Biochemist: The target is the biotin carboxyl carrier protein subunit of acetyl-CoA carboxylase from Bacteroidota: MEKENTPDIANDNFISLNVEETVYKTRSNKMHDRRKSYEPHNPFLLKSFMPGNIPEVFVKKGDEVKEGDKLLILEAMKMKNLIIAPFDAKVKSVNVKTGAIVPKNHVLIELKK

The starting design is a 63-residue minibinder: MSDDDEEEFHEAMEKAQDKYSDLFDELAKKAGDGSPEAKKAFAELLAQYQKDMIELARRFMDS

Where does it sit?

Structural biologist: Its two helices lie across target strands and loops, covering F44, P86 and F87 at one end and F49, M50, M77 and M79 at the other. Target E67 and K104 provide salt bridges. All structures and binding changes here are computed, not measured.

Biochemist: Take A28→Y + F42→H + L46→F. Binder A28 grazes target M50, F42 rests on target F49, M50 and M77, and L46 meets target F49 and N81. What happens?

Structural biologist: Predicted affinity increases, making this the best design so far, on which the next variant builds. Y28 covers target M50 and M77, H42 contacts target M79 and hydrogen-bonds to N81, and F46 adds target L82 and I83. The binder shifts, bringing its F24 onto target M50 but breaking its S21 bonds to target K104 and N105. Fuller hydrophobic coverage probably helps, though no substitution can be credited alone.

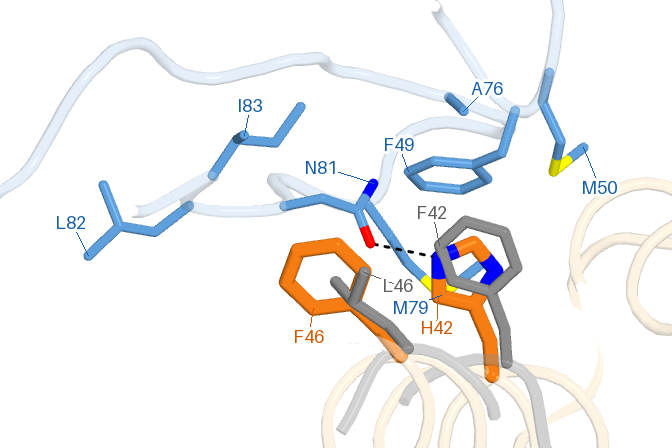
F42→H + L46→F near target F49, M79, N81 and I83, with old side chains gray, new ones orange and target residues blue. Each close-up shows one of several predicted models, with close polar atoms joined by dashes; the text goes by what most predictions agree on, which may be fewer bonds.

Biochemist: What about F9→M + H10→A? Binder F9 touches target F87, while H10 lies against target P43 and F44 and hydrogen-bonds to the N42 backbone.

Structural biologist: The pair is predicted to be helpful and is kept. The pose moves again, with M9 reaching target F44 and F87, and A10 touching only F44. A flexible chain beside a small one may accommodate that ring well enough to outweigh the lost hydrogen bond.

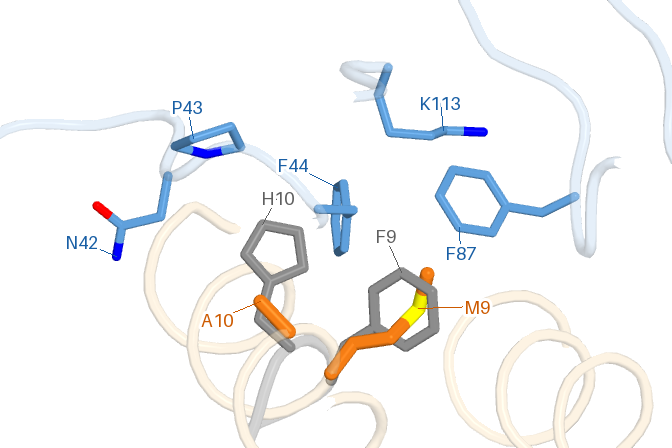
F9→M + H10→A beside target N42, P43, F44 and F87.

Biochemist: Binder S21 now hydrogen-bonds to the backbone of target F49. What does S21→G do?

Structural biologist: Predicted affinity rises, so glycine stays. The serine's bond goes, and the G21 backbone bonds to target K104. Glycine usually costs helix stability, but removing the side chain may let this helix settle better against the target.

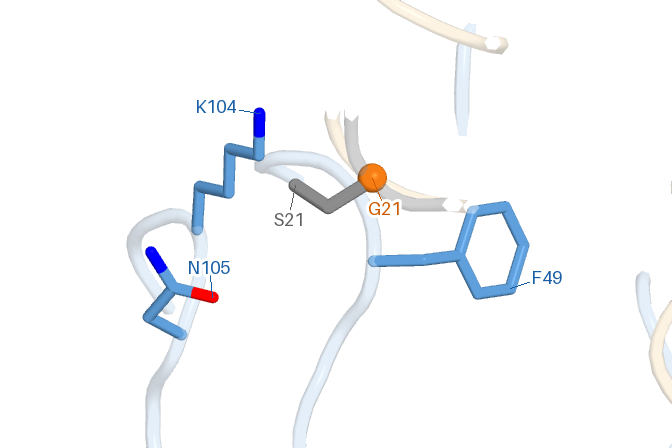
S21→G with target F49, K104 and N105.

Biochemist: And E7→R + E14→L? These binder glutamates only brush target N42 and K47, respectively.

Structural biologist: Predicted affinity increases, and both are carried forward. R7 still hardly reaches target N42, whereas L14 nestles against target L45 and K47. Lysine's long hydrocarbon stem can support a leucine, which is a plausible explanation, although the two substitutions are not separated.

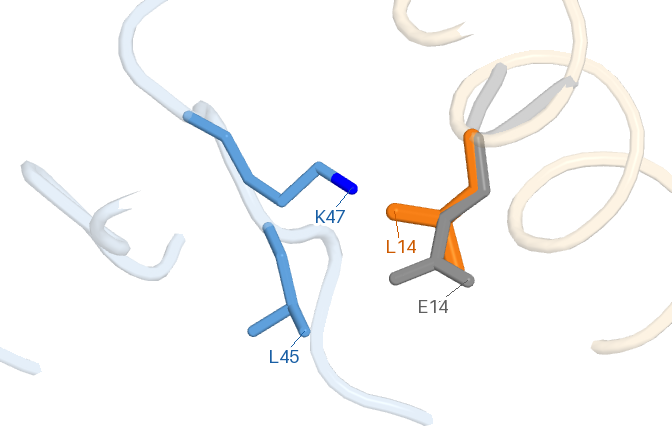
E14→L near target L45 and K47, with the old binder overlaid on the new pose.

Biochemist: How does D25→E + K30→R fare? Binder D25 forms a salt bridge with target K104, and binder K30 has no lasting contact.

Structural biologist: Predicted affinity is essentially unchanged, and neither is adopted. E25 keeps the bridge and R30 remains unengaged, as seems reasonable for substitutions that preserve charge.

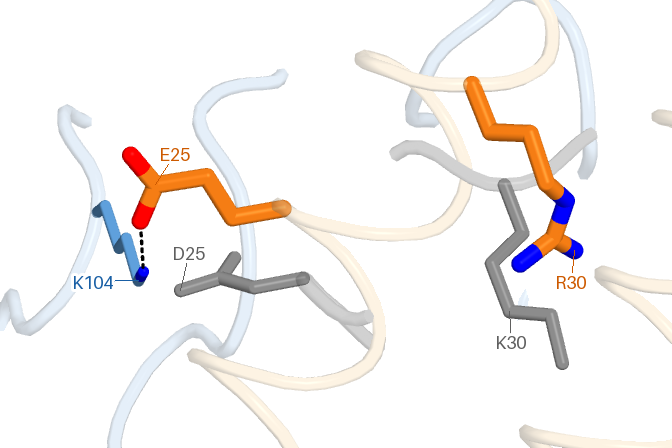
D25→E + K30→R, shown with target K104.

Biochemist: Consider R7→H + D22→E + D33→L. Binder R7 and D22 skim target N42 and K104, respectively, and D33, in the binder's loop, touches target M77.

Structural biologist: The set is predicted to be harmless but brings no gain, so it is left out. H7 hydrogen-bonds to target N42, while E22 and L33 behave like their predecessors. The new bond may merely replace one with water.

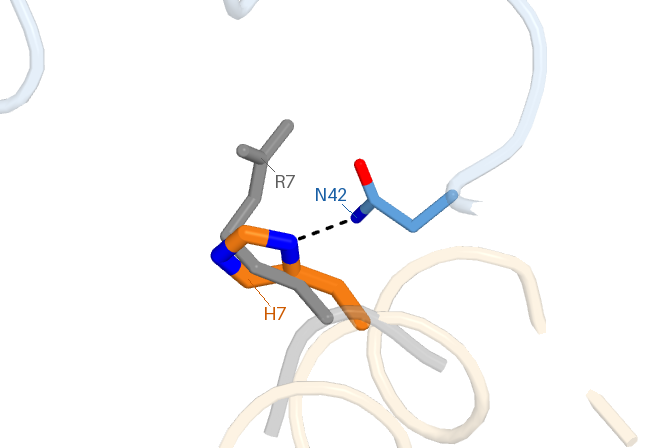
R7→H beside target N42.

Biochemist: What of D25→E + D33→V, where the aspartates contact target K104 and M77?

Structural biologist: Predicted affinity holds about level, and the best design so far stands. Both contacts persist, and binder E6 gains a hydrogen bond to target H41. Making the binder's loop more hydrophobic here apparently adds little.

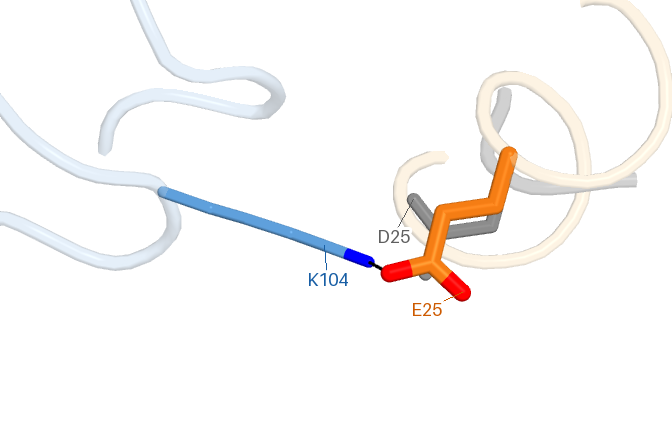
D25→E next to target K104.

Biochemist: Take H42→L + A43→F + R58→G. Binder H42 engages target M79 and N81, A43 grazes target M79, and R58 pairs with target E67.

Structural biologist: Predicted affinity falls sharply, and the variant is dropped. L42 touches target M77 and M79, and F43 also meets M79, but the hydrogen bond to N81 and the salt bridge are gone. Extra hydrophobic contact seemingly cannot replace them, and glycine may also weaken the second helix.

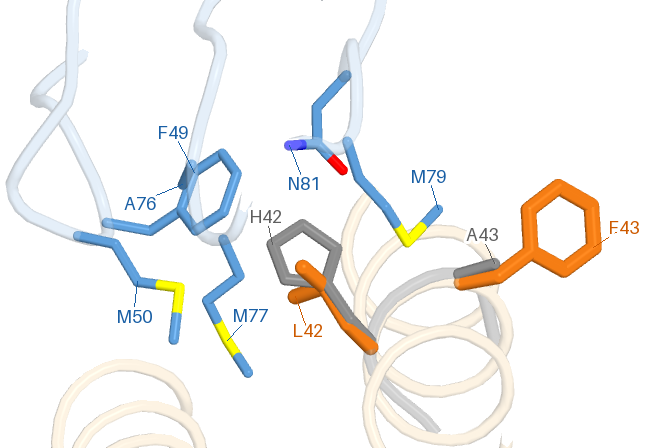
H42→L + A43→F near target M77, M79 and N81, with the old binder overlaid on the new pose.

Biochemist: And M13→Y + D18→Y? Binder M13 rests on target P86 and F87, and D18 forms a salt bridge with target K47.

Structural biologist: These are predicted to be very harmful and are not kept. The binder shifts, Y13 moves to target N42 and P43, and Y18 scarcely reaches target N105. Despite new contacts elsewhere, binder M9 and A10 leave the target's aromatic patch. Tyrosine may be too bulky for the methionine's place, and the missing bridge could add to the loss.

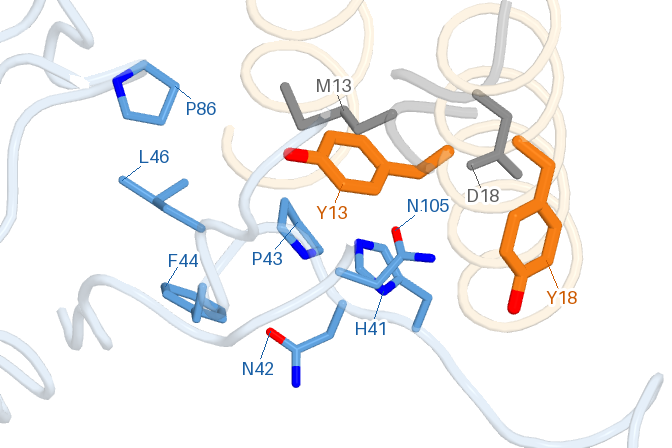
M13→Y + D18→Y with target N42, P43, F44 and N105.

Biochemist: What happens with K15→E + H42→E? Binder K15 has no stable partner, while H42 has target M79 and N81.

Structural biologist: A large decrease in predicted affinity rules the pair out. E15 stays unengaged, and E42 retains target M79 but loses N81. That loss, along with a charge placed beside methionine, is the likely cause.

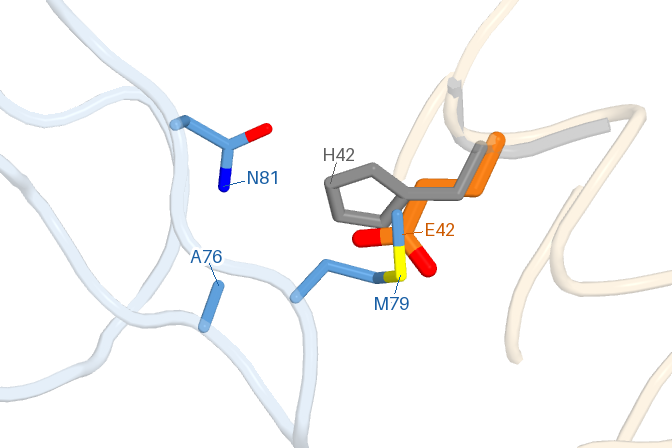
H42→E near target A76, M79 and N81, with the old binder superimposed on the new pose.

Biochemist: How about D3→S + H42→S + R58→Y? Binder D3 touches target P40, H42 bonds to target N81, and R58 pairs with target E67.

Structural biologist: Predicted affinity decreases, so none is retained. S3 loses its contact, and S42 only grazes target M79. Y58 trades the salt bridge for a hydrogen bond and packing with target E67. Serine is probably too short to do histidine's job, though the other substitutions may contribute.

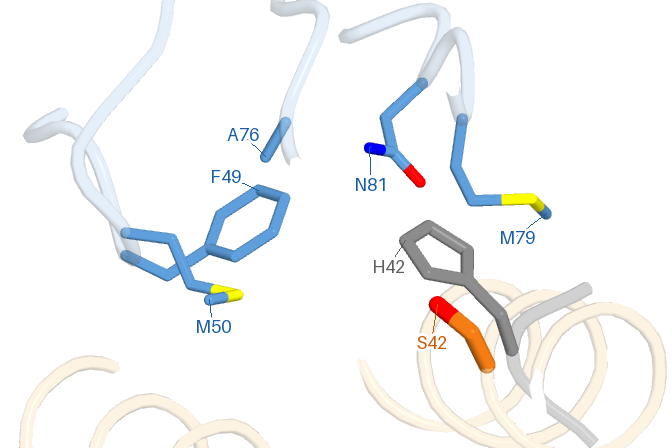
H42→S among target F49, M79 and N81.

Biochemist: Consider D3→H + F24→Y + D33→K. The binder's aspartates touch target P40 and M77, and its F24 lies on target F49 and M50.

Structural biologist: The combination is predicted to be harmful and is set aside. H3 adds hydrogen bonds to target P40 and N42, and K33 keeps target M77, but Y24 loses target M50. Its hydroxyl may suit that nonpolar patch poorly.

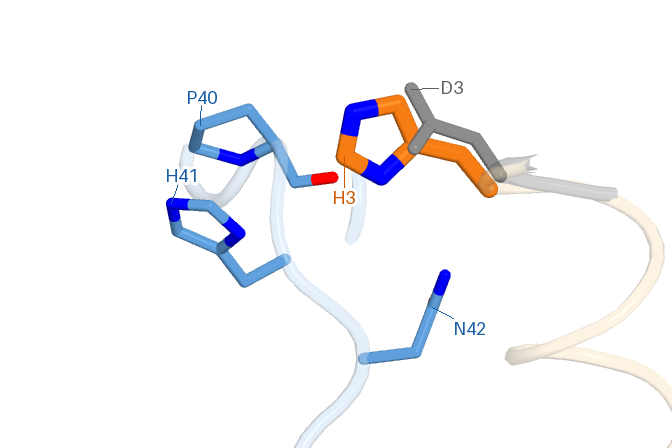
D3→H near target P40, H41 and N42, with the old binder overlaid on the new pose.

Biochemist: And E6→W + F24→M + Y28→F? Binder E6 touches target F44, F24 covers target F49 and M50, and Y28 covers target M50 and M77.

Structural biologist: Predicted affinity falls steeply, leaving the best design so far in place. In a shifted pose, W6 reaches target F87 and L111 through K113, and F28 keeps tyrosine's partners. M24 loses target M50, while binder L14 and D18 lose target K47. The tryptophan may pull the helix out of position, or the ring at binder position 24 may be missed.

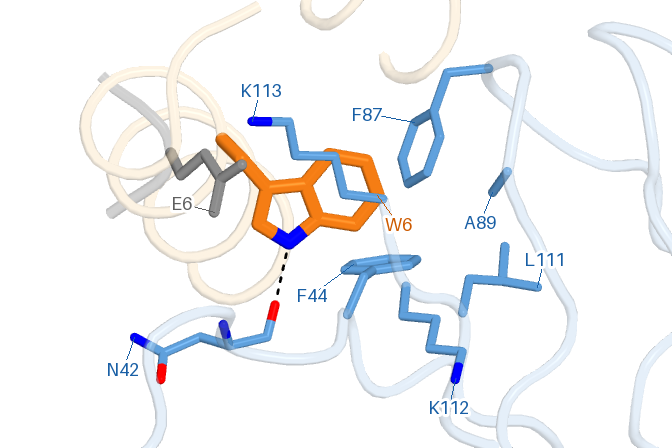
E6→W with target N42, F87, L111, K112 and K113.

Biochemist: What about E6→V + F24→T + I54→F? Binder E6 and F24 have those same partners, and I54 sits against target E67 and P86.

Structural biologist: Predicted affinity decreases greatly, and the variant is discarded. Its placement is too uncertain for contacts to explain why.

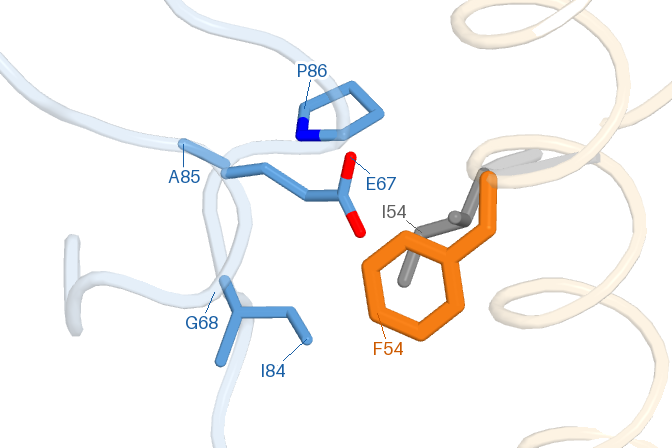
I54→F near target E67, I84 and P86, with the variant laid onto the earlier design's pose.

Biochemist: Take D3→P + K15→E. Binder D3 touches target P40, and K15 has no steady contact.

Structural biologist: There is little change in predicted affinity, and neither is adopted. Neither new residue holds onto the target, so the P40 contact looks dispensable. Tolerance of K15→E here also points to H42→E as the source of that earlier loss.

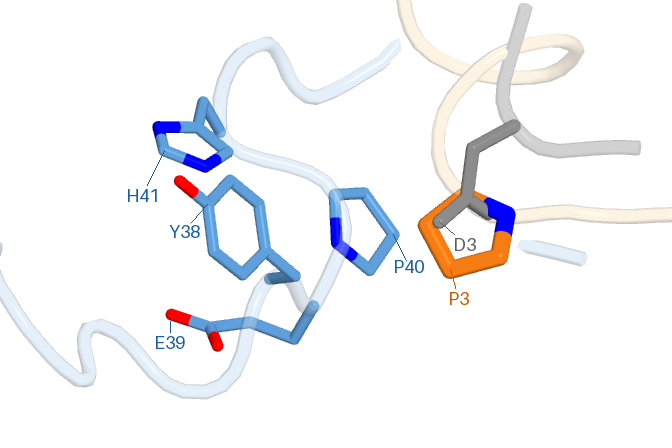
D3→P beside target Y38, E39, P40 and H41.

Biochemist: How does L14→D + D25→Q fare? Binder L14 lies against target L45 and K47, and D25 pairs with target K104.

Structural biologist: It is predicted to be strongly harmful and is rejected. D14 and Q25 barely reach their target lysines, and binder A10 and M13 lose their contacts with target F44, P86 and F87. Removing both a hydrophobic contact and a salt bridge probably loosens the first helix.

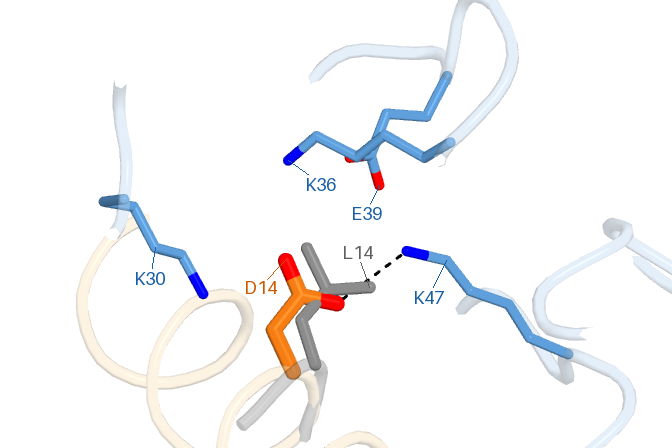
L14→D near target K36, E39 and K47, with the old binder superimposed on the new pose.

Biochemist: Binder Q17 hydrogen-bonds to the backbone of target L45 and K47. What does Q17→W do?

Structural biologist: Predicted affinity falls a long way, so glutamine stays. W17 keeps the bond to target K47 and lies against K47, S48 and N105, but loses the L45 bond. Binder L14 and D18 lose their contacts too. The large ring likely displaces these neighbors and cannot reproduce the bonding of glutamine's amide.

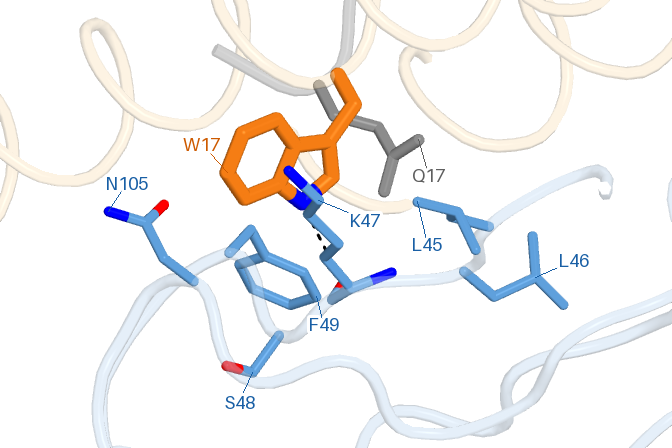
Q17→W among target L45, K47, S48 and N105.

Biochemist: Which design is best overall?

Structural biologist: The one carrying E7→R + F9→M + H10→A + E14→L + S21→G + A28→Y + F42→H + L46→F. Its predicted affinity is far above the starting design's, and its interface is modelled with confidence.

Its sequence is: MSDDDEREMAEAMLKAQDKYGDLFDELYKKAGDGSPEAKKAHAELFAQYQKDMIELARRFMDS

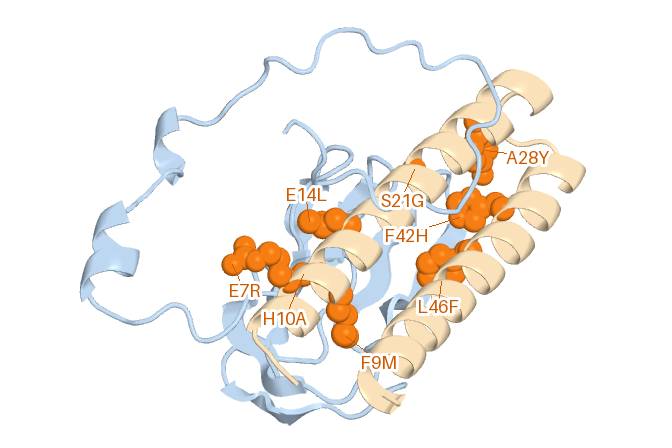
The whole final complex, with the target pale blue, the binder pale orange and side chains that differ from the start as orange spheres.

Biochemist: What does this target want from a binder?

Structural biologist: The predictions favor two covered hydrophobic patches with well-placed polar contacts between them. Binder M9, A10 and M13 fit around target F44, P86 and F87. The binder's aromatic F24, Y28 and F46 cover target F49, M50, M77 and I83, while its L14 rests on target L45 and K47.

They also favor binder Q17 for bonding to target backbone, glycine at 21, and H42 for bonding to target N81. Positions 17 and 21 have the cleanest evidence, since each changes alone. Binder Q50 also bonds to target backbone but is never varied. Salt bridges from binder D18, D25 and R58 to target K47, K104 and E67 look worth keeping, with either acid serving at 25.

Binder positions 3, 7, 15, 22, 30 and 33 appear more tolerant. The predictions argue against bulky rings at 13 or 17, an acid at 14, and replacing F24 or H42. A new contact is unlikely to help if it dislodges those already in place.